Side-chain edits in a nanobody directed at FliT

The surface that this nanobody covered on FliT, the bacterial flagellar chaperone for FliD, was mostly helical, with a short loop at one end. Glutamates lay along it among leucines and other nonpolar side chains, and an arginine, a phenylalanine and a histidine clustered toward the other end.

The target sequence was: MQVTEELNQINELLRRALDCLLTIPAEDEKTDELVSNLQELVSRRQTLLQALIEEVQSPELLEEQLELTATFEQHAKAIRQQRQELLALRSQNKRQVNVYKSIDANR

The starting nanobody was: QWQLVESGGGLVQAGGSLRLSCTASGFTISSASMGWYRQTAGNEREWVAFIFRNGLIVYADSVKGRFTISRDNAKNTVYLQMNSLKPEDTAVYYCAAERVTGDWYPSGTRYWGQGTPVTVSS

All structures and outcomes described here were computed, and none was measured by experiment. Residues are numbered sequentially along each chain, not by an antibody scheme. Each round placed one edit in the incumbent, the best design up to that point.

In round 1, W104T, applied to the starting design, was predicted to disfavor binding strongly. Trp104, in the binder's CDR3 loop, had rested against target Arg15, Leu18, Thr71, Phe72 and His75, with a backbone hydrogen bond to Arg15. The threonine variant could not be placed reliably on FliT. A small, branched side chain probably could not cover the patch spanned by the broad indole ring, and tryptophan was retained.

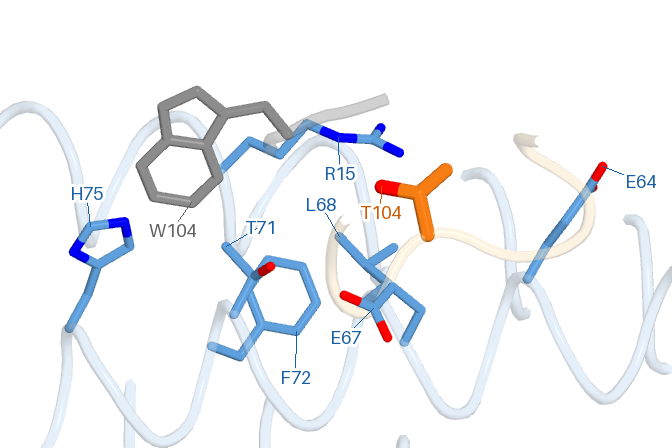
W104T laid onto the earlier pose, with the old side chain gray, the new one orange, and target residues including Arg15, Phe72 and His75 blue. Here and below, any dashes link polar atoms that lie close in one sampled model; some don't hold up in repeat predictions, and the text doesn't count them.

In round 2, F50L, when placed in the incumbent, shifted predicted binding far in the unfavorable direction. Phe50 of the binder's CDR2 had lain against target Pro59, whereas leucine yielded no dependable model of the complex. Both side chains are hydrophobic, so the loss suggested a need for the flat aromatic face, a common partner for proline rings. The edit was dropped.

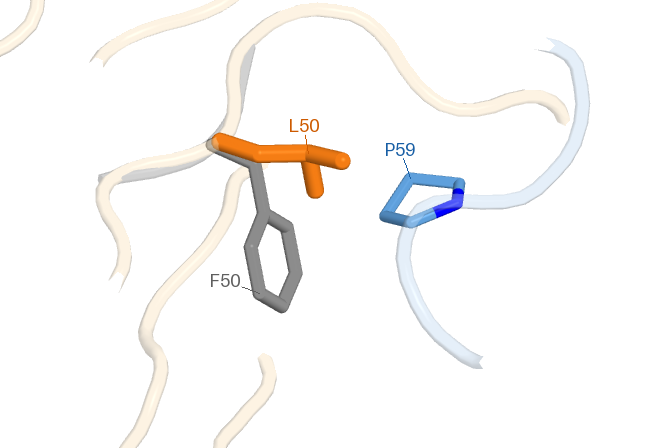
F50L superimposed on the earlier pose, beside target Pro59.

The predicted verdict on F52S, in round 3, was much worse. Phe52 of CDR2 had nestled among target Pro59, Leu62, Glu63 and Leu66. With serine, the binder's position became uncertain, presumably because a short polar group left this largely nonpolar patch uncovered. Phe52 stayed.

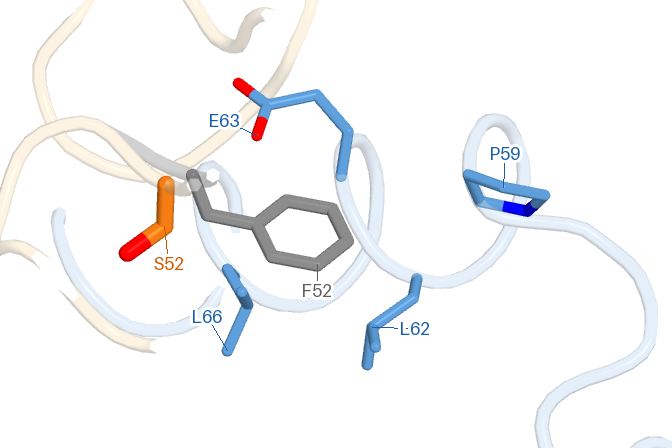
F52S laid onto the earlier pose, with target Pro59, Leu62, Glu63 and Leu66.

Applied to the incumbent in round 4, W104E heavily disfavored modelled binding and was rejected. Glutamate could in principle pair with target Arg15, but no credible bound arrangement emerged. A charge apparently could not stand in for the binder tryptophan's broad contact, which also reached the nonpolar Leu18 and Phe72 of FliT.

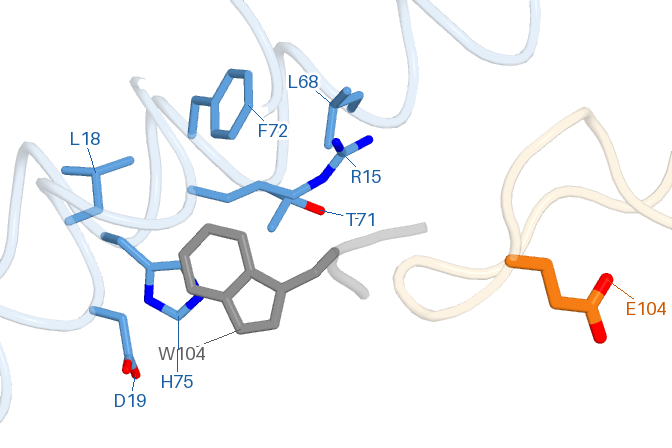
W104E overlaid on the earlier pose, near target Arg15, Leu18, Asp19 and Phe72.

In round 5, D103G shifted predicted binding favorably. Asp103 of CDR3 had hydrogen-bonded to target Thr71 through both backbone and side chain, and glycine kept only the backbone bond. The contacts therefore did not explain the gain. Removing a negative charge near an acidic surface may have helped, as may glycine's freedom to adopt backbone angles that strain other residues. The Gly103 design became the incumbent.

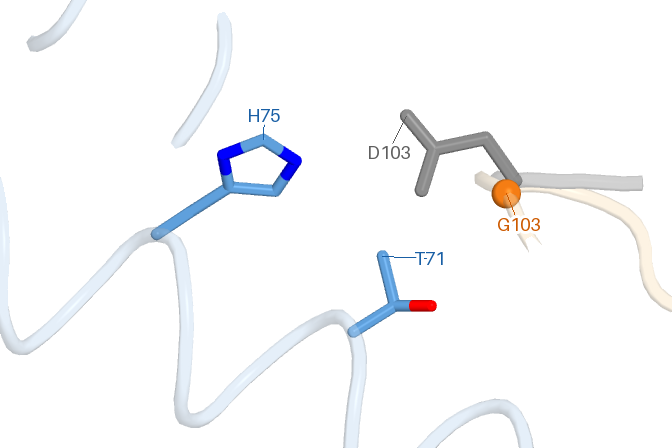
D103G beside target Thr71 and His75.

F52Y, in round 6, could be summed up as much worse for predicted binding. Tyrosine added only a hydroxyl to the CDR2 ring that had contacted target Pro59, Leu62, Glu63 and Leu66, yet the variant had no well-defined placement. The site may have lacked room for that hydroxyl, or a partner to replace the water it would shed on burial. Phenylalanine was kept.

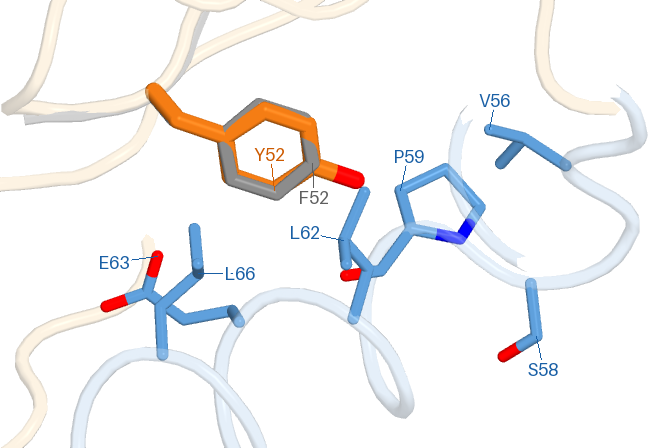
F52Y set on the earlier pose, with target Val56, Pro59, Leu62 and Leu66 among its neighbors.

Applied in round 7, G103L disfavored computed binding. Leucine preserved the backbone hydrogen bond to target Thr71 and added packing against that residue, but binder Arg53 lost a salt bridge to target Glu63. Since glycine had now outranked both a charged and a nonpolar residue, small size or flexibility seemed to matter more here than side-chain contact. Gly103 remained.

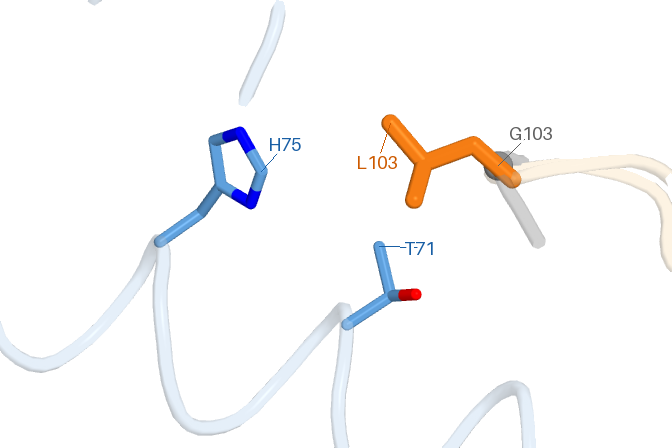
G103L next to target Thr71 and His75.

In round 8, S33T, when placed in the incumbent, moved predicted binding sharply downward. Ser33 of the binder's CDR1 had hydrogen-bonded to target Glu63. Threonine also carries a hydroxyl, but the variant gave no trustworthy complex. Its extra methyl group may have crowded the site or turned the hydroxyl away from the carboxylate, and the edit was discarded.

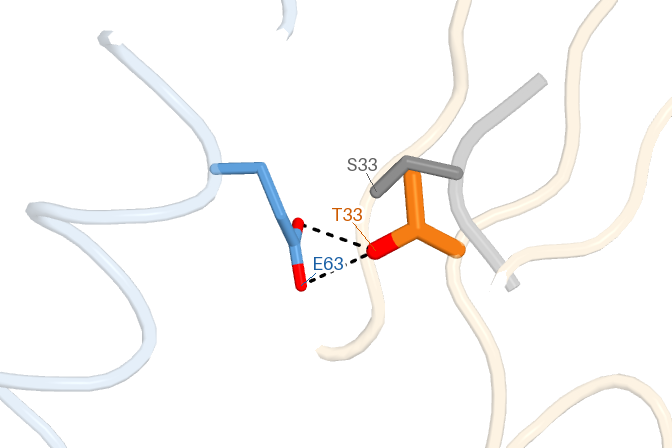
S33T with target Glu63.

For I57T, in round 9, the prediction was, in short, far worse. Ile57 of CDR2 had made no lasting contact with FliT, so direct contacts could not explain why the threonine variant lacked a reliable binding orientation. Isoleucine perhaps supported the segment bearing binder Leu56 and Val58, which touched target Ile53 and Val56, respectively. It was left in place.

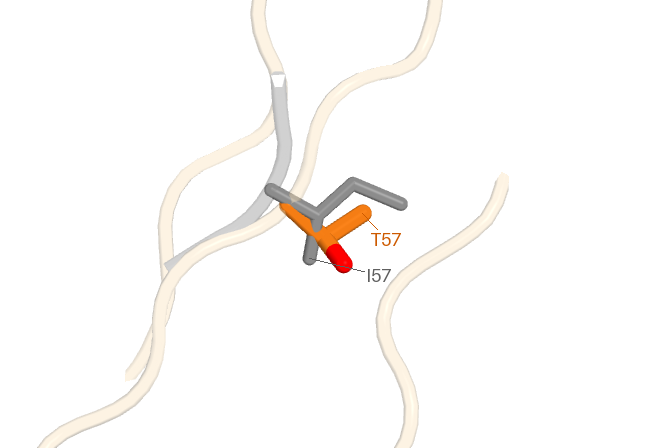
I57T laid onto the earlier pose, with no target residue near enough to be drawn.

Applied to the incumbent in round 10, E98L was predicted to favor binding. Glu98 of CDR3 had held its negative charge close to target Glu64. Leucine removed that charge and lay against target Glu60 and Glu63. The gain plausibly combined relief from repulsion with a better fit, since the methylene groups of glutamate offer nonpolar surface even on an acidic helix. Leu98 was carried forward with Gly103.

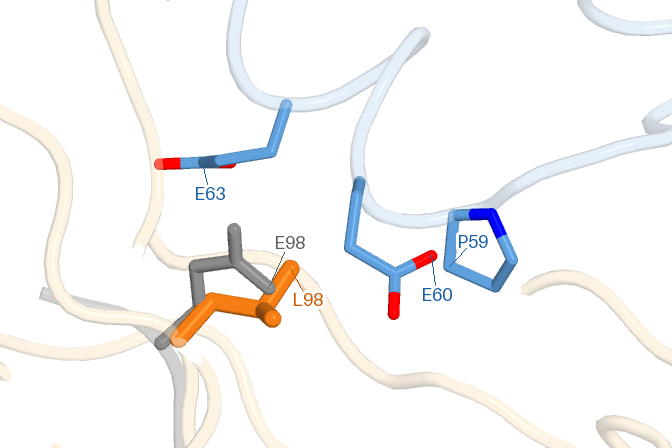
E98L among target Pro59, Glu60 and Glu63.

In round 11, P106A produced a large unfavorable shift in modelled binding. Pro106 of CDR3 had sat against target Glu64, Glu67 and Leu68, of which alanine reached only Glu67. Binder Gly103, Trp104 and Tyr105 also lost their hydrogen bonds to target Thr71, Arg15 and Glu12, respectively. This spread suggested that the proline ring held the neighboring loop in shape, and it was retained.

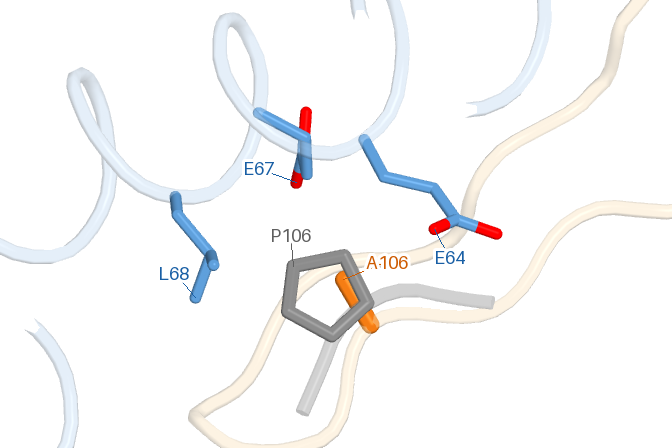
P106A facing target Glu64, Glu67 and Leu68.

The computed verdict on F50G, in round 12, was far worse. Having no side chain, glycine gave up the contact with target Pro59. Binder Phe52 lost that proline too, binder Tyr37 lost its hydrogen bond to target Glu60, and binder Arg53 its salt bridge to target Glu63. Phe50, which stayed, appeared to help seat this whole side of the nanobody.

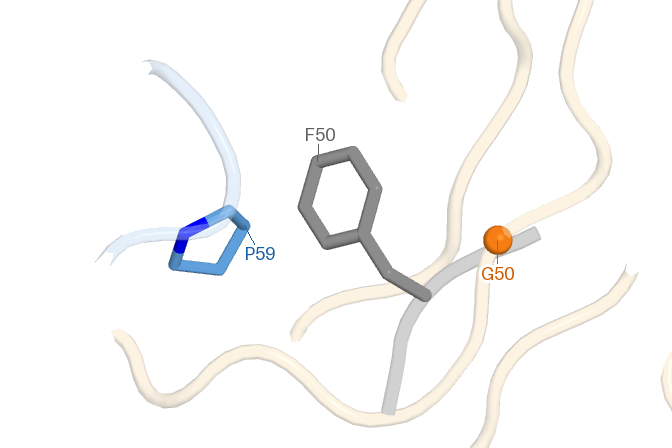
F50G opposite target Pro59.

Applied in round 13, P106F strongly disfavored predicted binding and was set aside. Of the proline's target partners, phenylalanine kept only Glu64. Binder Trp104 lost its backbone bond to target Arg15 and its contact with target Leu18, while binder Tyr105 no longer leaned on that arginine. The larger ring probably displaced the loop while failing to restrain its backbone.

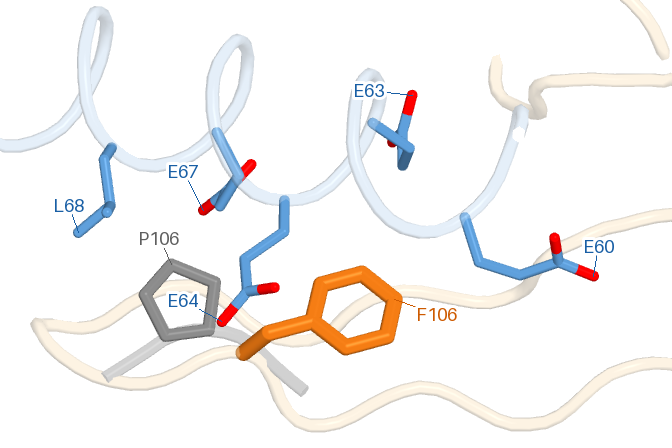
P106F with target Glu60, Glu63, Glu64, Glu67 and Leu68.

In round 14, G102P, when placed in the incumbent, left predicted binding about where it was. Gly102 of CDR3 had only grazed target Glu67, and proline made fuller contact with it. The added packing may have been too modest to matter, or offset by the constraint on the backbone. The incumbent kept Gly102.

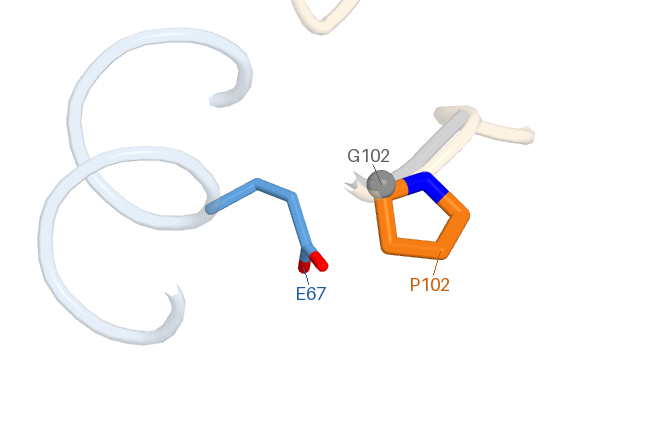
G102P alongside target Glu67.

P106I, in round 15, was in brief much worse in the predictions. Isoleucine touched target Glu64, Glu67 and Leu68, just as proline had, yet the backbone hydrogen bond between binder Trp104 and target Arg15 again disappeared. Reaching the same partners was not enough, which strengthened the inference that proline contributed through loop geometry. The edit was not kept.

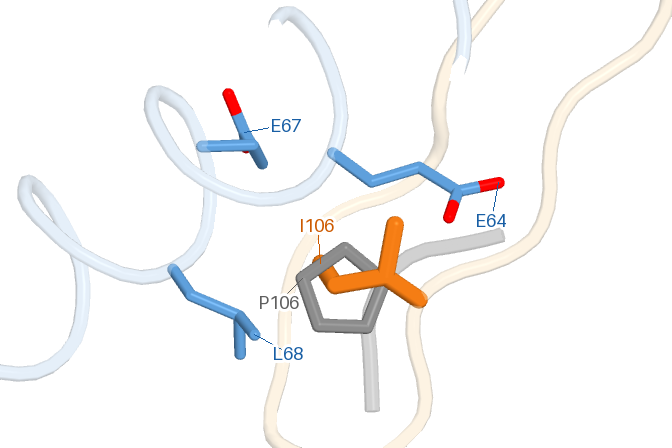
P106I against target Glu64, Glu67 and Leu68.

Applied to the incumbent in round 16, W104I was expected to disfavor binding. Isoleucine retained the backbone bond to target Arg15 and contact with target Arg15 and Phe72, but missed FliT's Leu18, Thr71 and His75. Hydrogen bonds from binder Tyr105 to target Glu12 and from binder Gly108 to target Glu64 also vanished. A smaller hydrophobic group seemed to do only part of the indole's work, and Trp104 remained.

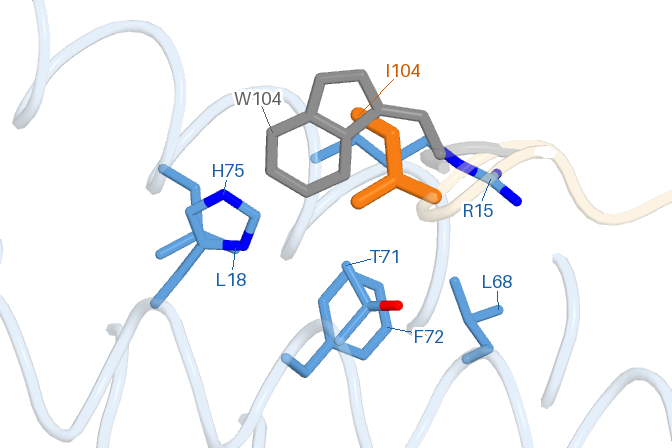
W104I with target Arg15, Leu18, Thr71, Phe72 and His75.

In round 17, G108T shifted computed binding favorably. Gly108 of CDR3 had engaged target Glu64 through a backbone hydrogen bond. Threonine preserved it, added a side-chain hydrogen bond to the same residue, and fitted against target Glu60, Glu63 and Glu64. Binder Leu98 also gained contact with target Pro59. A neutral hydroxyl donor paired with a methyl group likely suited both the charged tips and the nonpolar stems of these glutamates. Thr108 joined the incumbent.

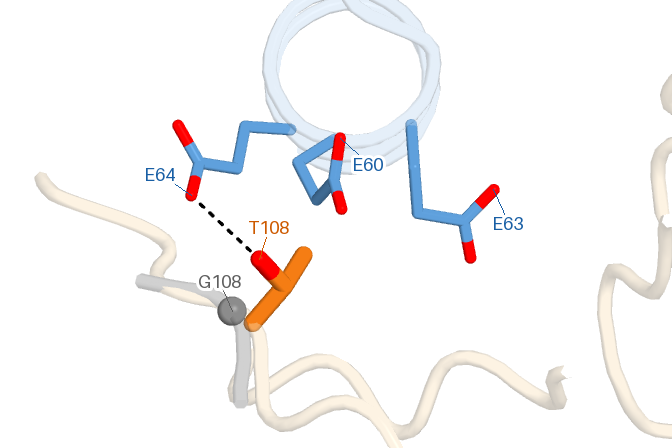
G108T among target Glu60, Glu63 and Glu64.

The predicted verdict on P106H, in round 18, was much worse. Histidine touched target Glu64 and Leu68 but not Glu67, and binder Gly103, Trp104 and Tyr105 lost the same hydrogen bonds as with alanine. A new contact between binder Asn54 and target Leu66 did not compensate. Like the other replacements, histidine apparently could not maintain the loop's shape, and proline was kept.

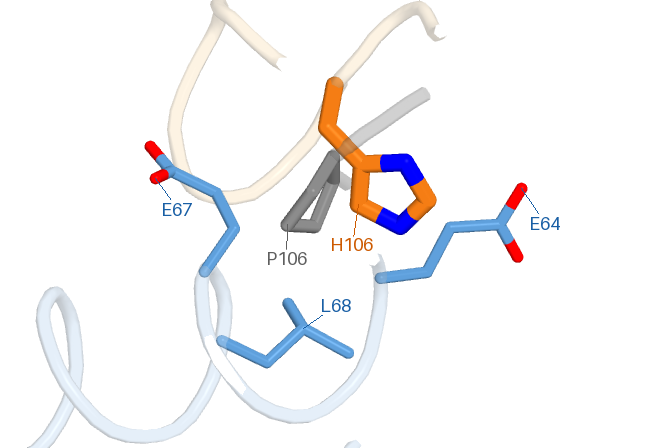
P106H near target Glu64, Glu67 and Leu68.

The best design overall carried D103G/E98L/G108T. Its predicted binding ranked far above that of the starting nanobody, and its interface was modelled with confidence.

Its sequence was: QWQLVESGGGLVQAGGSLRLSCTASGFTISSASMGWYRQTAGNEREWVAFIFRNGLIVYADSVKGRFTISRDNAKNTVYLQMNSLKPEDTAVYYCAALRVTGGWYPSTTRYWGQGTPVTVSS

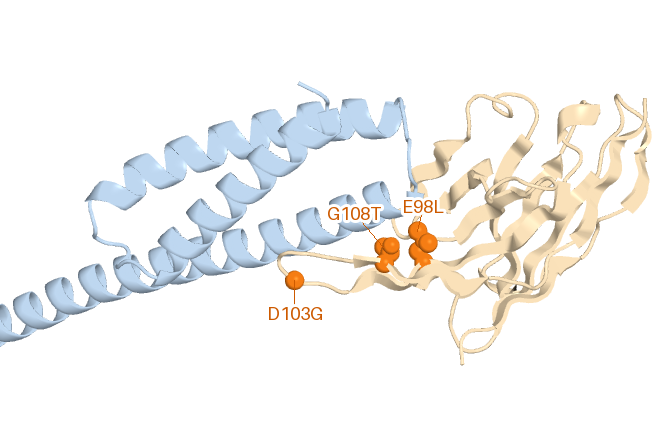
The whole final complex, with FliT pale blue, the nanobody pale orange, and the changes D103G/E98L/G108T marked by orange spheres.

Taken together, the predictions favored a binder with aromatic anchors on either side of FliT's acidic stretch. On one side, binder Phe50 and Phe52 covered the patch around target Pro59, where even leucine at 50 or tyrosine at 52 was costly. On the other, binder Trp104 spanned the surface around target Arg15 and Phe72, apparently positioned by binder Pro106. Smaller residues at 104 and every replacement tried at 106 lowered predicted binding.

Along the target's glutamates, the predictions favored a nonpolar leucine at binder position 98, a hydrogen-bonding threonine at 108 and serine over threonine at 33. Binder Arg53 and Arg110 supplied complementary charges, although neither was varied. Glycine was preferred at binder position 103, and isoleucine at 57 despite its lack of steady contact. The changes to avoid, on this computed evidence, were placing acidic side chains near the target's glutamates, reshaping the aromatic anchors, and giving up the proline that seemed to hold CDR3 against the target.